Substitutions in a minibinder against a putative Nocardiaceae N-acetyltransferase

The target was a putative N-acetyltransferase from Nocardiaceae: MSVREAGPADAHRVADLAALTFPLACPPGTQPGDIETFISNVLSAKHFETYIVDPNRTVLLDESAEAQVLGYAMLVFGTPTDSGIRSALSHEPTVEISKLYVRPTEHGGGVAARLMTSALDSARRHGCRGAWLGVNQQNVRAQKFYAKHGFEIAGTKTFVVGDRTHDDYVMQVQL

The starting binder had the sequence: SNDDDDEEMLEFLMDESGLSDEEKEEAKDAFEEFYDYADENAGYIVDREEFMLFAILIVKVENKYRQ

The two are predicted to dock like this:
């Protein structure tokens, strides 16, 4: 009922939500002007329109009866280009859940669960046999949420920038 | 190969943005700080590309003002 696929006319509404969620993910001390510049110039309505019209992507919106966007998710269909991820996955065709963001005032209110349920339903309608995502190994709360939706650890992904190592689990679910 | 794909994406974005070698190192450091924080503290799935782009923007903006 409340979750639907976004069309191009929804791009500004997704951008408005991104303007709320992105600053909360930034470390304390990040310059507000840099955040504002990025939101205005990169996380723009035009930016989200490119995702919405991409035939290999689907953007899902959870919205209130008043048409306020409460959260959004993005699916990326296709075989992952990363060979480590590809080798960890057991179910094809597959889809990545690449974004899942919830309006801060709505945390714990079922928005994430509705978006995830709808994402997996959308994946099934697209003929996918599996879905996957990455999650930081230290993010136990998120991992428990994904496990409730049937995701299981399928492998690990190491992301290296400079001399720092970022360790994610690759989690997957059979559809 | 996982590392190669992510490193290749960040390197591509930095090259498209015209960063010098010194600016690339600054952007990598900024990305590590921002992504680590977001990945550990955001409640849901965080987009690495958004934070790569953000790190690059910060380095370009701050370097303009230093010059």
């Amino acid at each position: 009922m409340s979750v639907r696929e976004a069309g191009p006319a929804d791009a500004h509404r997704v951008a408005d939500l991104a303007a709320l969620t992105f600053p909360l993910a930034c470390p304390p001390g990040t310059q507000p002007g840099d955040i504002e510049t990025f939101i205005s110039n990169v996380l723009s309505a035009k930016h989200f329109e490119t995702y919405i019209v991409d035939p290999n992507r689907t953007v899902l919106l959870d919205e209130s009866a008043e048409a306020q966007v409460l959260g959004y998710a993005m699916l990326v269909f296709g075989t992952p280009t990363d060979s480590g991820i590809r080798s960890a996955l057991s179910h094809e065709p597959t889809v990545e859940i690449s974004k899942l963001y919830v309006r801060p005032t709505e945390h714990g209110g079922g928005v994430a669960a509705r978006l995830m349920t709808s994402a997996l339903d959308s994946a099934r309608r697209h003929g996918c046999r599996g879905a996957w995502l990455g999650v930081n190994q230290q993010n136990v709360r998120a991992q428990k949420f994904y496990a409730k939706h049937g995701f299981e650890i399928a492998g690990t992904k190491t992301f290296v920038v400079g001399d720092r190592t970022h360790d994610d689990y690759v989690m997957q679910v059979q559809l | 190969s996982n590392d190669d794909d992510d490193e290749e994406m960040l390197e591509f974005l930095m090259d498209e943005s015209g960063l010098s070698d010194e600016e690339k190192e600054e952007a990598k450091d900024a990305f590590e700080e921002f992504y680590d924080y977001a990945d550990e503290n955001a409640g849901y799935i965080v987009d690495r590309e958004e934070f790569m782009l953000f790190a690059i923007l910060i380095v370009k903006v701050e370097n303009k003002y230093r010059q």

All structures and binding outcomes here were predicted in silico, and none was measured.

After A38→Y/E40→L in round 1, the predicted affinity for the target was lower, and the starting design remained the current lead. In binder helix 2, A38 had rested against target A25, while E40 had only grazed target Q138. The variant could not be placed reliably, so neither substitution could be singled out.

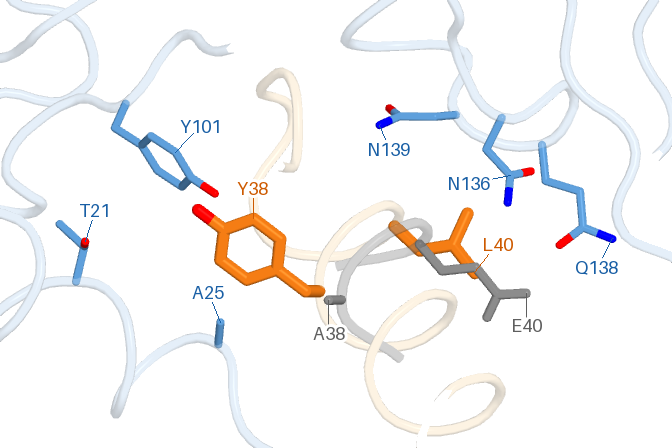
A38→Y/E40→L near target A25 and Q138, with old side chains in gray, new ones in orange and target residues in blue. The close-ups each come from a single predicted structure, whose polar contacts are dashed; the text counts only contacts that most of the models share.

Against the target, the D3→Y/F51→K variant of round 2 was predicted to perform on par with the current lead and was not retained. Binder position 3 exchanged packing against target T158 for a backbone hydrogen bond to target T81. In helix 3, lysine lost the contacts F51 had made with target F22 and A25, suggesting that this aromatic packing was either dispensable or compensated.

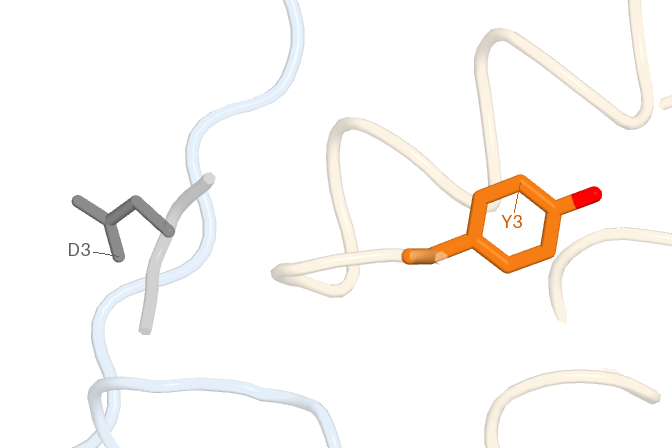
D3→Y, with the old binder overlaid on the new pose and no target residue close enough to draw.

Carrying D39→Q/R48→K in round 3, the binder formed a stronger predicted interaction and became the current lead. Binder Q39 kept the contact with target N136 without placing a negative charge beside target D168. Binder K48 lay against target F159, as the arginine had, and added a salt bridge to that same aspartate. Both changes plausibly suited this acidic site, although their effects were not separated.

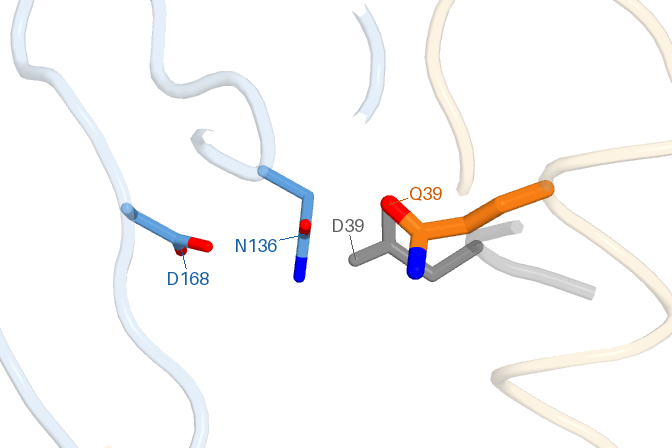
D39→Q with target N136 and D168.

After D4→R/F54→Y in round 4, the computed affinity fell, and the pair was discarded. Binder D4 had been peripheral, whereas F54 had sat among target F22, C26, T30, D34, I35 and F38. An added hydroxyl may have been poorly accommodated in this largely nonpolar pocket, but no reliable model of the complex supported that reading.

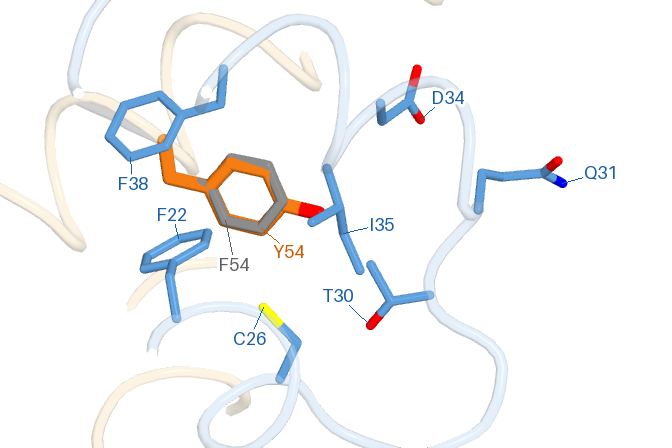
F54→Y among target F22, C26, T30, D34, I35 and F38.

In round 5, the Y65→R variant was predicted to outperform the current lead and replaced it. The tyrosine, near the end of binder helix 3, had made no persistent contact, whereas arginine formed a salt bridge with target D34. A long, positively charged side chain reaching this carboxylate was the likely source of the gain.

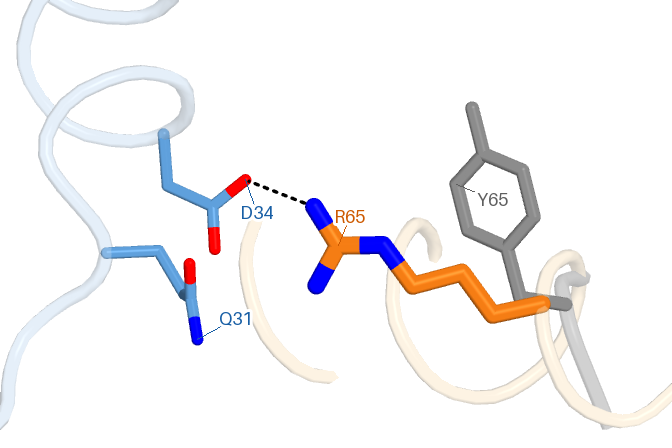
Y65→R with target Q31 and D34.

With D15→N/A38→Y in round 6, the modelled interaction was weaker than that of the current lead, which was kept. Binder position 15 had no lasting target contact in either form, and position 38 touched target A25 in both. The contacts did not explain the decline, although a second setback involving Y38 suggested that its bulk was unfavorable.

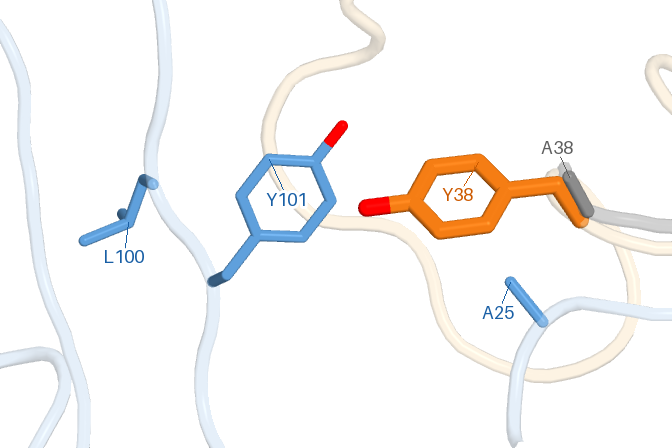
A38→Y with target A25, L100 and Y101.

After D3→F/E32→N in round 7, the predicted affinity was higher, and both substitutions were carried forward. Binder position 3, by then without a stable contact, gained a backbone hydrogen bond to target T81. At binder position 32, asparagine gave up the salt bridge to target R164, kept a hydrogen bond to target H166 and added one to the backbone of target V161. Its amide, which can donate as well as accept hydrogen bonds, may have suited this strand region, but the gain belonged to the pair.

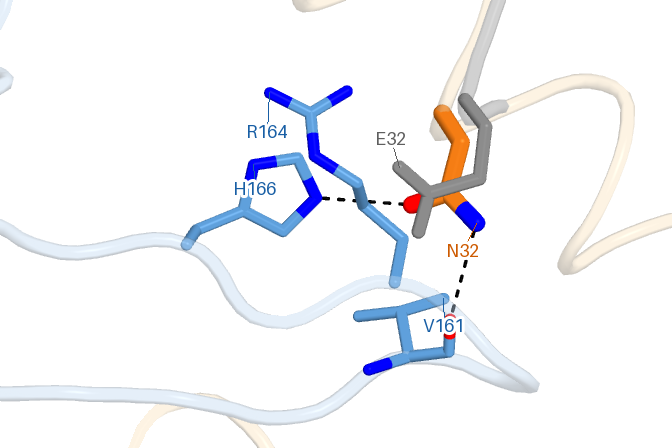
E32→N with target V161, R164 and H166.

Against the target, the E50→D variant of round 8 performed about as well as the current lead in the prediction and was set aside. The shorter side chain preserved the salt bridge to target K99 but lost packing against target L43 and a hydrogen bond to target Y101. The charge therefore appeared to matter more than the reach.

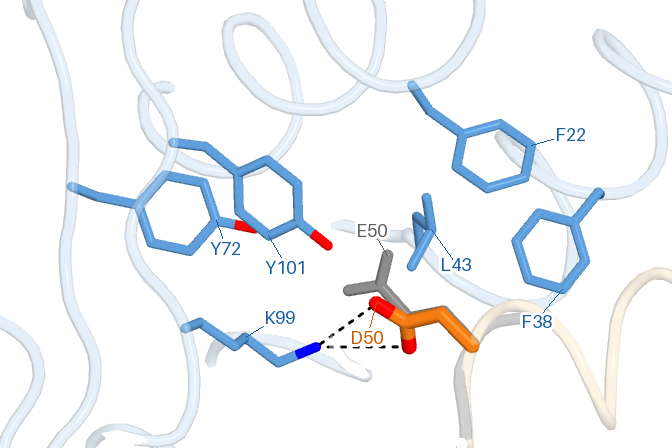
E50→D near target L43, K99 and Y101.

Carrying D5→S in round 9, the binder was predicted to interact more strongly and became the current lead. Both aspartate and serine only brushed target D82, but the surrounding binder loop gained backbone hydrogen bonds from S1 to target T81 and from F3 to target D82. Removing a negative charge may have let the N terminus settle against this acidic target loop.

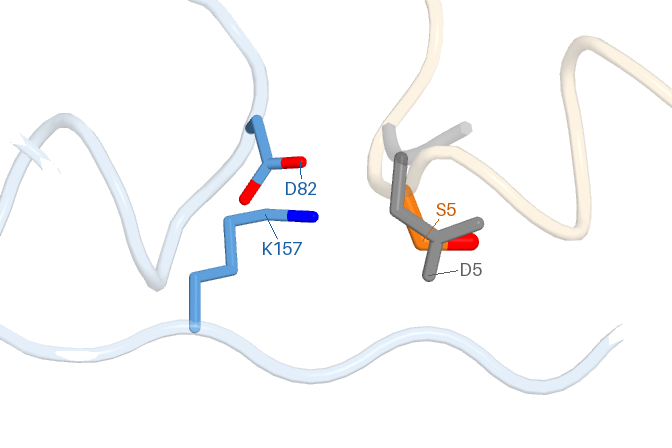
D5→S with target D82 and K157.

After N32→D/Q39→E in round 10, the expected affinity was lower, and neither substitution was kept. Binder position 32 lost its hydrogen bond to the backbone of target V161, and position 39 lost its backbone hydrogen bond to target N139. Each change turned an amide into an acid, so the result was consistent with a preference for neutral polar groups at one or both sites.

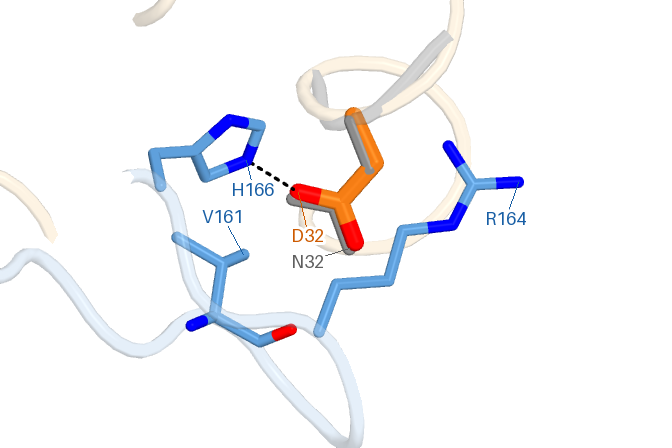
N32→D with target V161, R164 and H166.

In round 11, the D4→L/L57→R variant was computed to be level with the current lead and was not adopted. Binder position 4 stayed at the fringe of the interface. At position 57, leucine had touched target D34, T37 and F38, whereas arginine lay against target F38 and N41, perhaps replacing some of the packing with its aliphatic stem.

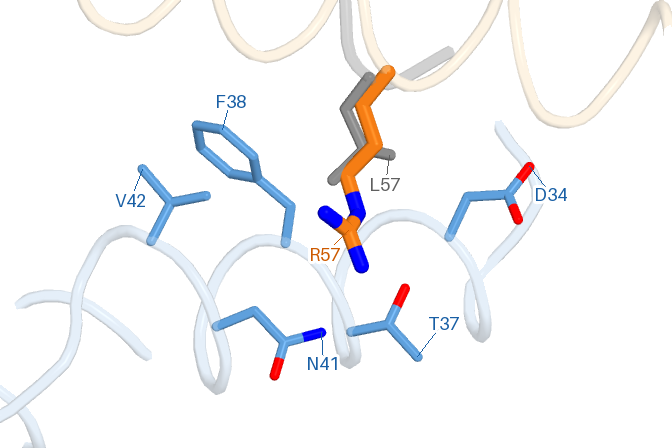
L57→R near target D34, T37, F38 and N41.

With F54→W/I58→K in round 12, the predicted interaction matched that of the current lead, which stayed in place. Binder W54 contacted the same pocket residues as phenylalanine, suggesting room for a larger ring. Binder K58 kept the contact with target D34 and added a salt bridge to it. This brought no net benefit, possibly because binder R65 already paired with that charge.

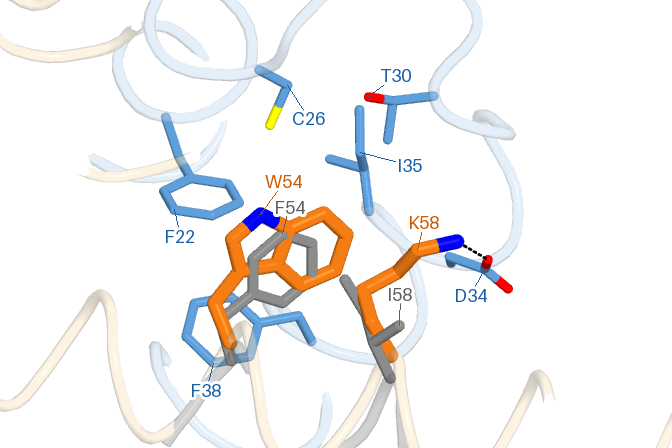
F54→W/I58→K with target F22, C26, T30, D34, I35 and F38.

After E33→R/F34→E in round 13, the modelled affinity was essentially unchanged, and the pair was dropped. Binder position 33 largely withdrew from target P27, while position 34 kept its contact with that proline and gained a hydrogen bond to target T30. The loss and gain may have offset each other.

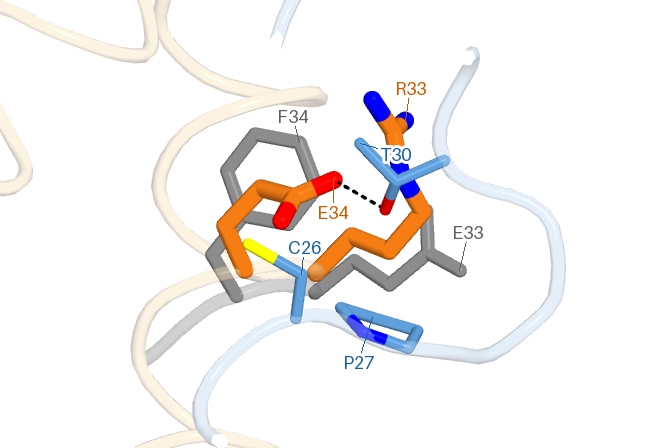
E33→R/F34→E with target C26, P27 and T30.

Against the target, the I58→V/V61→E variant of round 14 was predicted to perform better and became the current lead. Shortening binder residue 58 loosened its contact with target D34, while residue 61 went from grazing that aspartate to packing against it. Because this also brought two negative charges together, the contacts offered no clear explanation for the improvement.

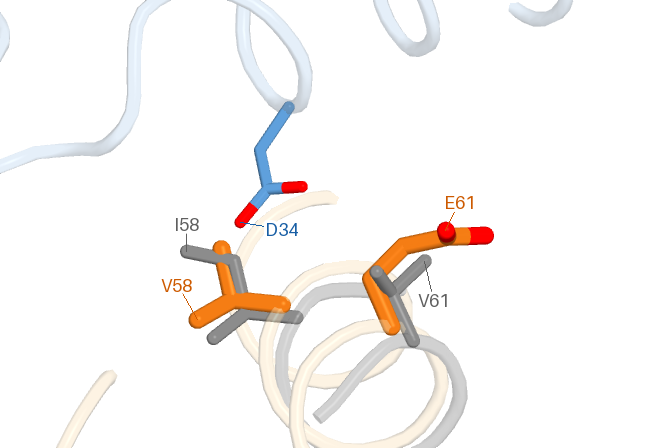
I58→V/V61→E with target D34.

Carrying Q39→S in round 15, the binder formed a predicted interaction comparable to that of the current lead, and Q39 was retained. Serine preserved both the packing against target N136 and the backbone hydrogen bond to target N139, indicating that a long side chain was probably unnecessary.

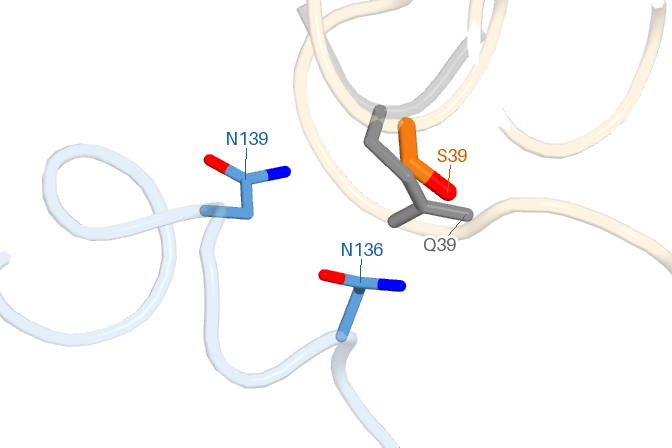
Q39→S with target N136 and N139.

After D4→N in round 16, the computed affinity was about the same, and the current lead was kept. Either residue made only glancing contact with target T81, D82 and S83, which may explain why removing the charge mattered little.

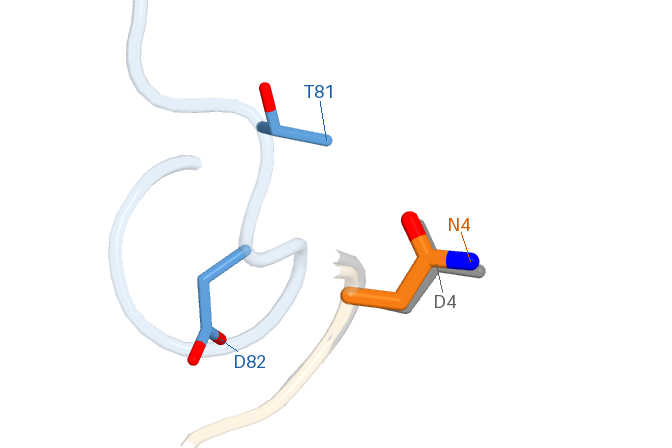
D4→N with target T81 and D82.

The best design overall was that of round 14, which carried D3→F/D5→S/E32→N/D39→Q/R48→K/I58→V/V61→E/Y65→R. Its interface was modelled with confidence, and its predicted binding was far better than that of the starting design. Its sequence was: SNFDSDEEMLEFLMDESGLSDEEKEEAKDAFNEFYDYAQENAGYIVDKEEFMLFAILVVKEENKRRQ

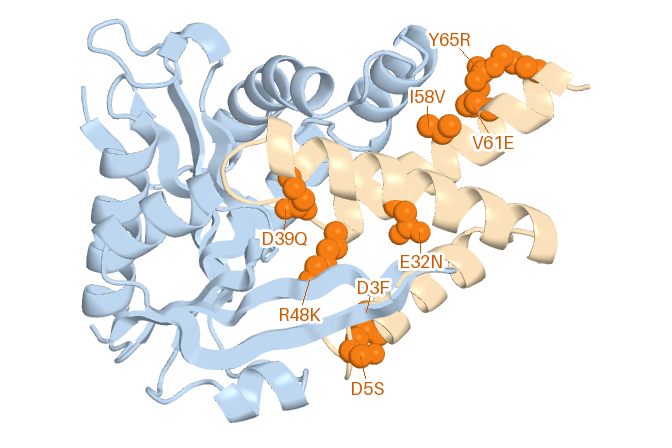
The final complex, with the target in pale blue, the binder in pale orange and side chains that differ from the start as orange spheres.

Overall, the predictions favored a binder that combined nonpolar packing with well-placed charges. Binder F54 occupied the pocket around target F22 and F38, where tryptophan also appeared acceptable. Further packing came from binder F31 against target F159 and V161, binder Y37 against target A25 to P28, and binder Y44 and I45 around target L100, although these positions were never varied. The favored charges were arginine at binder position 65 for target D34, lysine at 48 for target D168 and an acid at 50 for target K99.

Neutral polar side chains were favored at binder position 5 and, on the evidence of paired substitutions, at 32 and 39. The predictions argued against acids at those sites and, less certainly because neither was tested alone, against tyrosine at binder positions 38 and 54.